The target is a phage protein with this sequence: MTTTKISICNMALNQIGAKSIQSFDDHTDNARRCAVLYDQTRKALLRMHPWSCAKKRTQLAPVSTHPVFDYAHAFRLPSDFVRLYSTGSTNFEIENNHILSNLNVINLTYIYDNNNEDTWDSLLVEAMTYYMAHKLGKAITGSNAESDSAWQSLQMLLKQARAINGQERPSQDFSSNYESSLIGVRY

The starting minibinder is: NDDSGFSEEDREEARRQAEEQKASARMIREDQADYMKRMREKGVSKEQLAEEAEDPEEVMKGVERV

A model of the two together, with the target as the first chain:
């Protein structure tokens, strides 16, 4: 069984009792809604948890531009970056799509935009099905019932996924509740 | 590394990436807030939600930590 964008959409549509699609190019409302929602929903979901099937490692060298103060170097985030997993360092900041650090090399582990659903594990496929059912449910059924149920299922699944990763999860100390990312711009 | 080779196309891609990250975080925040609002309107207690789902503040910390 090969997982595709369409198979995920059809699992979500089935969950809310709606008709399946054959492609994003079908001339139906269901196909149009899936086509509009799919990519943004995938990117959001990949941001919600450090999914093992979307984890990537790379080594970054500094750009020639230097931070104004506090750090010696800036490093450009990869173009497929979604969420930080580890920099190999406890003293860094992320600002304007760059990592700021005093190190001259960053060993980055990150969650990337894995747009190849046939590489996804079953947990990520299930999570994406729930999130798509959440986004589609209100629009198609006119009710919040299926949409809220799907969100609840997604949250329960994320709690389970976090419990599975608990032993292998990096320490949370270097950013624990320090201020939201919004206020971490300093002031 | 030399920024003199950095094209306008590369700068546009970096801006696009930053906008996508912000849009993803905003979408999650809005979805979570809408769900929580409806659960409060239904009288679902904080304790019931904590038993069945991840703490909303823990969810948003991971999302906004980029």
């Amino acid at each position: 069984m090969t997982t595709t964008k369409i198979s995920i959409c059809n699992m979500a549509l089935n969950q809310i009792g709606a008709k399946s699609i054959q492609s994003f190019d079908d001339h139906t409302d269901n196909a149009r809604r899936c086509a509009v929602l799919y990519d943004q929903t995938r990117k959001a979901l990949l941001r919600m948890h450090p999914w093992s099937c979307a984890k990537k490692r790379t080594q970054l060298a500094p750009v020639s531009t230097h931070p104004v103060f506090d750090y010696a170097h800036a490093f450009r985030l990869p173009s497929d970056f979604v969420r930080l997993y580890s920099t190999g360092s406890t003293n860094f900041e992320i600002e304007n799509n760059h990592i700021l650090s005093n190190l001259n090399v960053i060993n980055l582990t990150y969650i990337y935009d894995n747009n190849n659903e046939d590489t996804w594990d079953s947990l990520l496929v299930e999570a994406m099905t729930y999130y798509m059912a959440h986004k589609l449910g209100k629009a198609i059924t006119g009710s919040n019932a299926e949409s809220d149920s799907a969100w609840q299922s997604l949250q329960m699944l994320l709690k389970q996924a976090r419990a599975i990763n608990g032993q292998e999860r990096p320490s949370q100390d270097f950013s624990s509740n320090y201020e939201s990312s919004l206020i971490g711009v300093r002031y | 590394n030399d920024d003199s080779g950095f094209s306008e196309e590369d700068r546009e891609e970096a801006r696009r990436q930053a906008e996508e990250q912000k849009a993803s975080a905003r979408m999650i925040r809005e979805d979570q807030a809408d769900y929580m609002k409806r659960m409060r309107e239904k009288g679902v207690s904080k304790e019931q939600l904590a038993e069945e789902a991840e703490d909303p503040e823990e969810v948003m910390k991971g999302v906004e930590r980029v």

Everything said here about structures and binding comes from computational prediction, not measurement.

## Mutant 1

Q21->Y changes a residue that only grazes target R47 and F81. D31->M removes a salt bridge to target K135, a hydrogen bond to Y131 and packing against H134 and W151. As far as binding goes, the pair is predicted to be strongly detrimental. No reliable pose emerges. Losing the aspartate's polar contacts is the likelier cause, though the tyrosine may contribute.

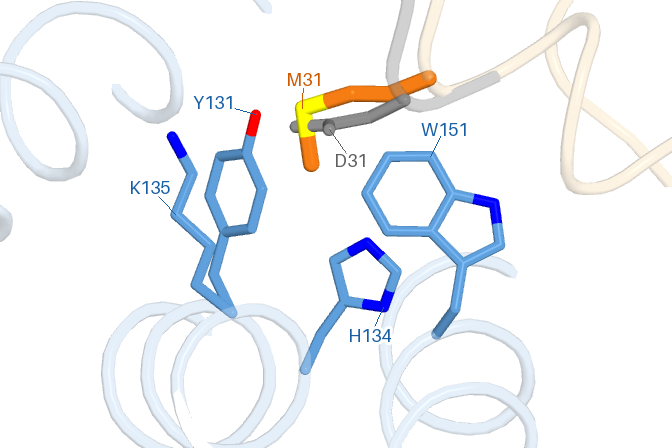
D31->M is laid onto the earlier pose near target Y131, H134, K135 and W151, with the old side chain gray, the new one orange and target residues blue. Here and below, any dashes link polar atoms that lie close in one sampled model; the description keeps to bonds found in a majority of the models.

## Mutant 2

Y35->M replaces a ring lying against target D148, W151 and Q152, and E64->H a residue that brushes target R47. The binder is expected to be much looser than the best design so far. Methionine keeps the same neighbours, but the pose shifts and backbone hydrogen bonds to target K159 and R47 disappear. A flexible chain may brace the helix less well than a ring.

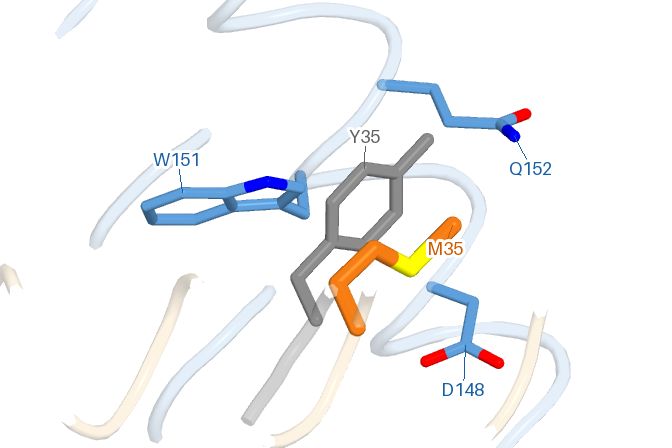
Y35->M is shown with target D148, W151 and Q152.

## Mutant 3

D3->V alters a loop residue whose backbone bonds to target S64, and M39->V shortens a side chain resting on target D148. The prediction is a large loss in affinity, with no dependable pose. Valine has less reach and suits helices less well than methionine, which may matter at position 39.

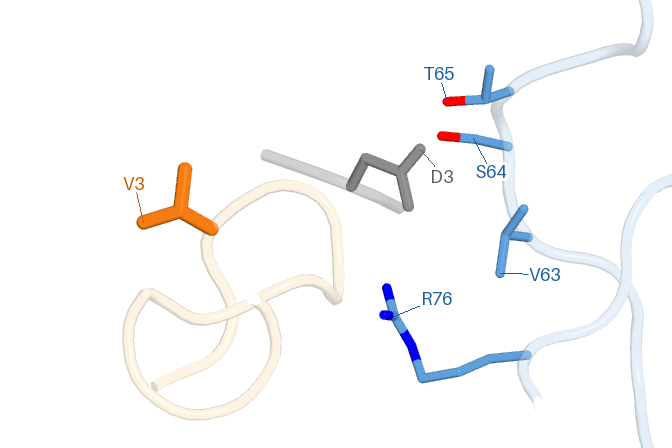
D3->V is laid onto the earlier pose near target V63, S64, T65 and R76.

## Mutant 4

D3->M, D31->Q and Y35->Q change the contacts with target S64, Y131/K135 and D148/W151/Q152, respectively. For binding, the set is predicted to be highly detrimental. The binder cannot be placed with confidence. Glutamine cannot replace D31's charge or Y35's ring, and either loss could be responsible.

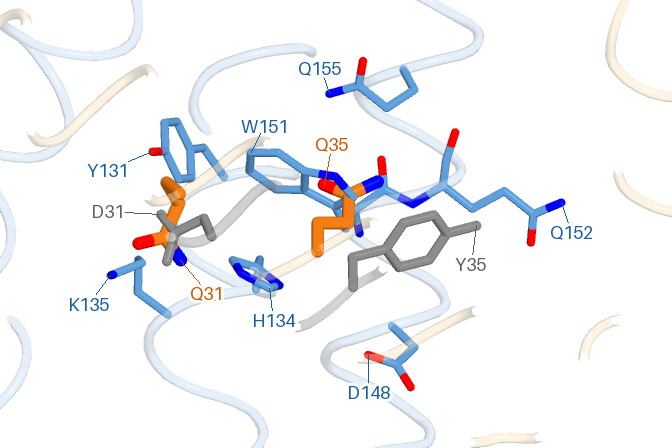
Y35->Q and D31->Q are laid onto the earlier pose near target Y131, K135, D148 and W151.

## Mutant 5

D3->Y changes the residue bonded to target S64, and E51->D shortens one that skims target K159. Predicted binding is on par with the best design so far, which stays in place. Y3 lies against target P67 and L100 and hydrogen-bonds to E95, while D51's backbone bonds to target K159. These contacts bring no clear gain, but aspartate appears dispensable at position 3.

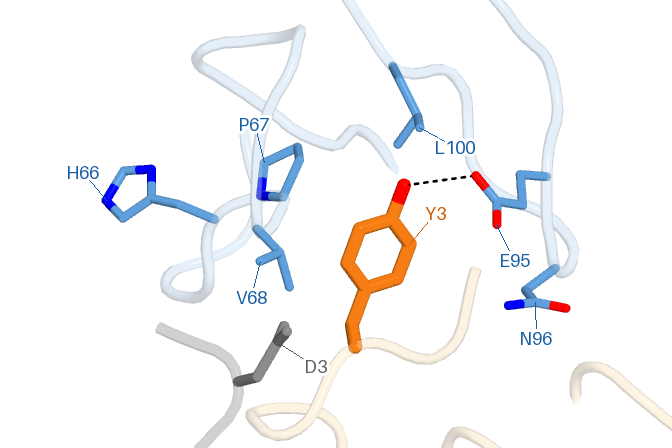
D3->Y is shown near target P67, E95 and L100, with the old binder laid onto the new pose.

## Mutant 6

E58->V, K61->E and G62->A all sit in the third helix. E58 grazes target R162, G62 grazes target R47 and R83, and K61 has no lasting contact. The computed affinity is essentially unchanged, and none is kept. V58 now leans on target R162 while binder V63 loses target M48, possibly an even trade.

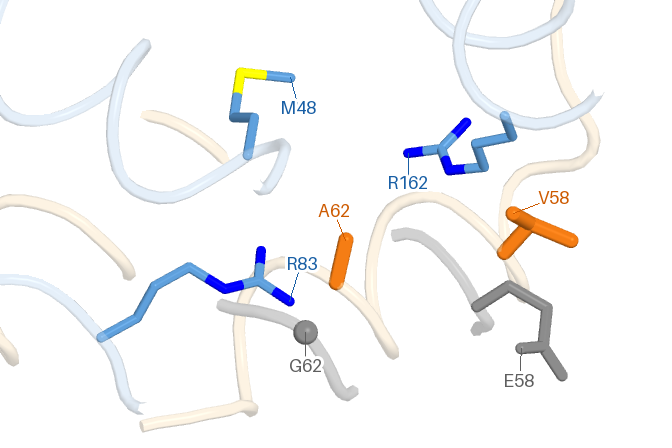
G62->A and E58->V are shown with target M48, R83 and R162.

## Mutant 7

E52->L changes a residue lightly touching target Q152 and M156, and E54->A removes a salt bridge to target R162. As far as predicted binding goes, the pair is neutral, and it is not kept. The pose shifts, and binder E58 picks up target R162 and a salt bridge to R83, which may compensate.

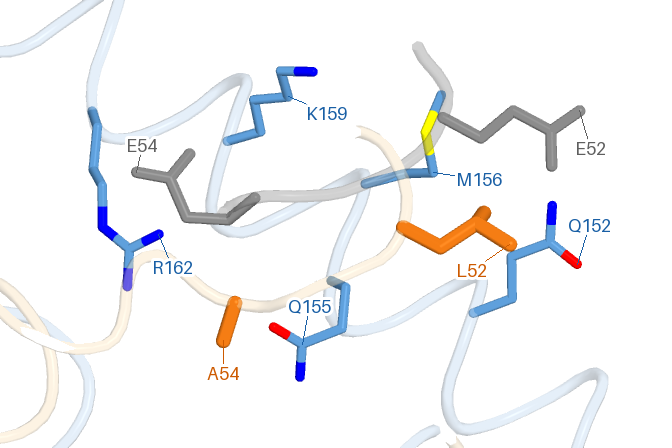
E54->A and E52->L are shown with target Q152, Q155, M156 and R162.

## Mutant 8

E20->A, R38->K and E54->K alter the salt-bridge partners of target K43, D148 and R162, respectively. The modelled binder is far looser than the best design so far. K38 still pairs with target D148, but the other bridges go and the pose shifts. Since alanine is tolerated at 54, the likelier culprits are losing E20 or putting a positive charge near target R162.

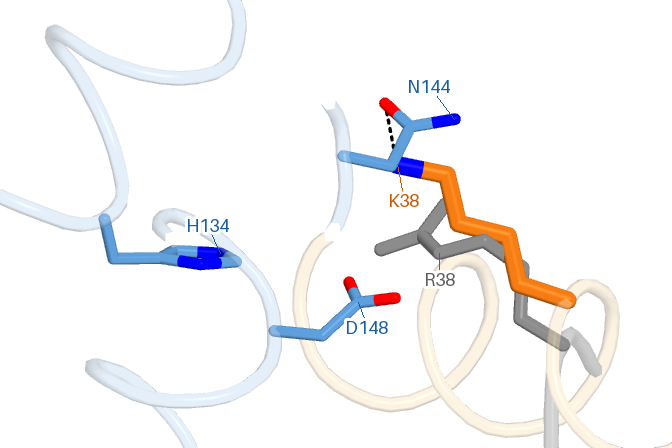
R38->K is shown with target H134, N144 and D148.

## Mutant 9

F6->Y adds a hydroxyl to a loop residue with no stable contact. R38->H replaces the arginine against target N144 and D148, and V66->F enlarges the residue on target R47 and F81. The result is a predicted gain in affinity, and all three carry forward.

Y6 settles against target V63 and H98 and hydrogen-bonds to the latter. H38 trades the salt bridge for hydrogen bonds to target N144 and D148, and F66 keeps the valine's partners. Binder D10, A14 and Q17 also engage target R76. Anchoring the N-terminal region plausibly helps, but no single substitution can take the credit.

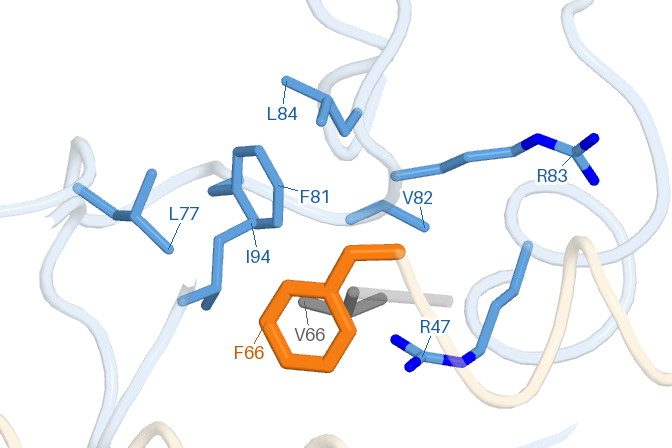
V66->F is shown with target R47, F81, R83 and I94.

## Mutant 10

Y35->W enlarges the ring on target D148, W151 and Q152, and E52->K reverses a charge that skims target M156 and K159. For binding, the pair is predicted to be beneficial, and both are kept. W35 retains the packing and adds a hydrogen bond to the backbone of target D148, while K52 rests against target Q152. The indole's broader face and NH donor may explain the gain, as may removing an acid from this region.

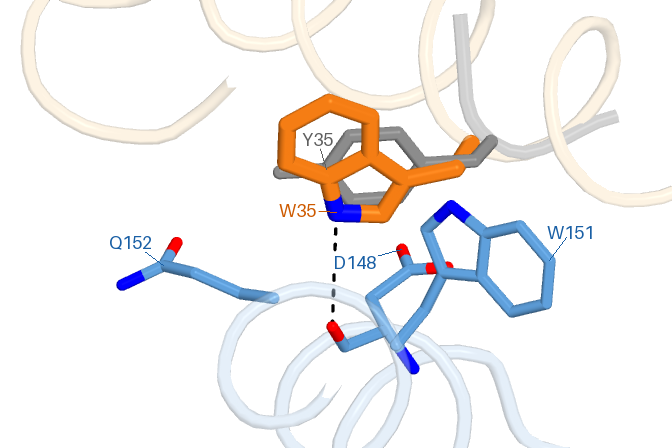
Y35->W is shown with target D148, W151 and Q152.

## Mutant 11

S4->D and K22->A change residues with no persistent target contact. The binder is expected to be looser than the best design so far. D4 touches target T65 and bonds through its backbone to target S64, but binder R11 loses its hydrogen bond to T65. The new acid may disturb the loop's arrangement, though an effect of K22->A cannot be excluded.

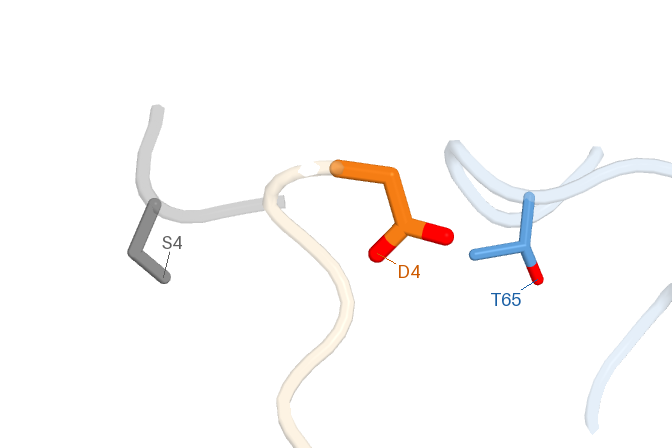
S4->D is shown near target T65, with the old binder laid onto the new pose.

## Mutant 12

E13->Q changes a residue grazing target R76, and Q21->I one grazing target R47 and F81. The computed result is a loss in affinity. I21 now sits against both of its neighbours, but binder R11 loses target T65, and the contacts around target R76 rearrange. Those changes may outweigh the added packing.

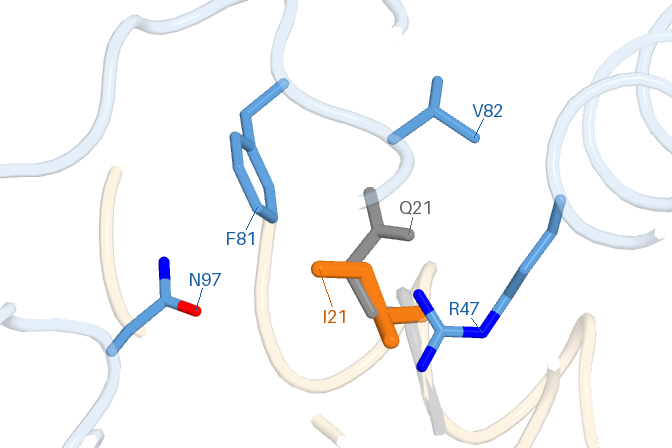
Q21->I is shown with target R47, F81, V82 and N97.

## Mutant 13

Here Q21->I comes with R65->A. The glutamine brushes target R47 and F81, and the arginine target R47 and I94. As far as binding goes, this is predicted to be detrimental. I21 packs as before, while the hydrogen bonds from binder R11 and Q17 to target T65 and R76 go. Two losses cast suspicion on isoleucine here, although it is never tested alone.

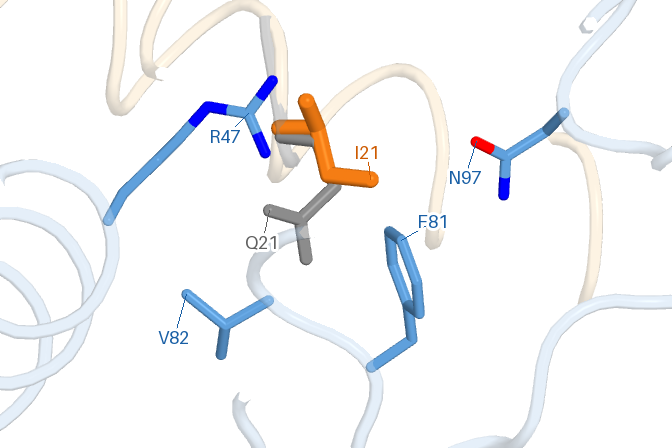
Q21->I is shown among target R47, F81, V82 and N97.

## Mutant 14

M27->F replaces the side chain against target Q40, Y131 and K135, and Q32->R the one hydrogen-bonded to target W151. Predicted binding is looser than for the best design so far. F27 additionally reaches target T41 and A44, and R32 stays against target W151 but bonds to Q155 instead. The lost W151 bond may matter, or the rigid ring may fit less comfortably.

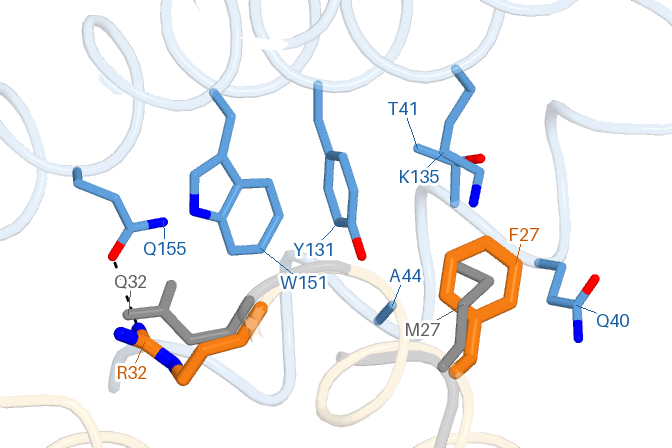
M27->F and Q32->R are shown with target Q40, Y131, K135, W151 and Q155.

## Mutant 15

M39->V shortens the residue on target D148. V63->R replaces a valine that nestles against target R47 and M48, with its backbone bonded to R47. The prediction is a large loss in affinity. The binder takes a different pose in which neither new residue holds a contact. A long cation probably fits poorly beside target R47, but M39->V is also suspect, given mutant 3.

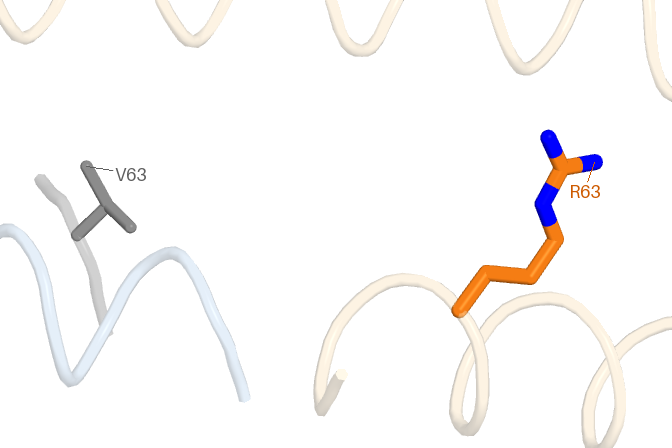
V63->R is shown with the old binder laid onto the new pose and no target residue near enough to draw.

## Mutant 16

A18->M enlarges a residue on target N96, Q32->E charges a partner of target W151, and G62->S adds a side chain near target R83. For binding, the set is predicted to be detrimental. M18 keeps its contact, S62 hydrogen-bonds to target R83, and E32 keeps the W151 bond but loses the packing. The contacts do not clearly explain the decline.

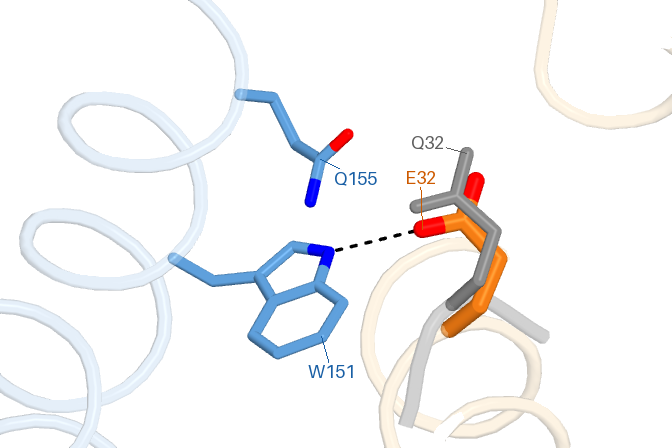
Q32->E is shown with target W151 and Q155.

## Mutant 17

N1->G changes the free N-terminal residue, K42->Q removes a salt bridge to target D148, and K52->R alters the residue against target Q152. The binder is expected to be far looser than the best design so far. No trustworthy pose is found. The lost charge pair is a plausible cause, though the other substitutions may contribute.

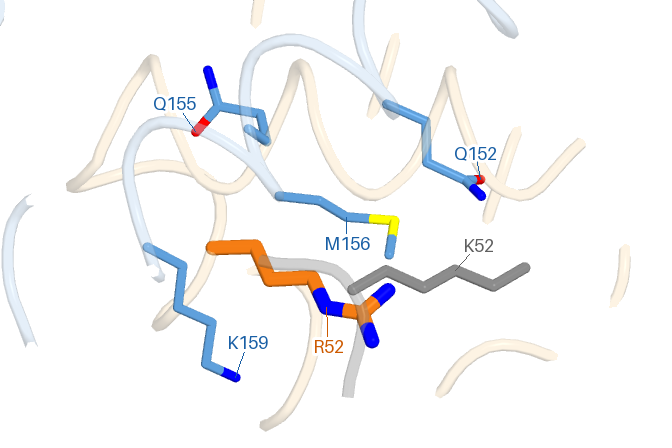
K52->R is laid onto the earlier pose near target Q152, Q155, M156 and K159.

## What this target wants

The best design overall is mutant 10, which carries F6->Y, Y35->W, R38->H, E52->K and V66->F. It is predicted to bind better than the start, with a confidently modelled interface.

Its sequence is: NDDSGYSEEDREEARRQAEEQKASARMIREDQADWMKHMREKGVSKEQLAEKAEDPEEVMKGVERF

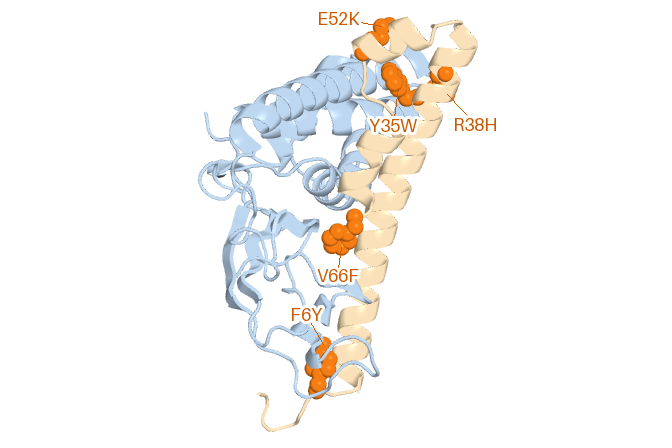
The final complex shows the target in pale blue, the binder in pale orange and the side chains that differ from the start as orange spheres.

The predictions favor an interface carried mainly by the binder's first helix, though grouped substitutions make each preference an inference. They favor a large aromatic at 35 against target W151, an aspartate at 31 for target Y131 and K135, and a glutamate at 20 for target K43. Around target D148, they favor a hydrogen-bonding histidine at 38, a long nonpolar chain at 39 and a positive charge at 42. Binder M27 and Q32 seem best left alone.

Outside that helix, the favored design has a tyrosine at 6 for target H98, a lysine at 52 on target Q152, a compact hydrophobe at 63 against target R47 and M48, and phenylalanine at 66. Binder positions 51, 58 and 61 appear more tolerant.

The predictions argue against neutralizing binder positions 20, 31 or 42, removing the ring at 35, or introducing isoleucine at 21, valine at 39 or a positive charge at 54 or 63. Extra local packing is no guarantee of a gain, particularly when binder R11 loses its hydrogen bond to target T65.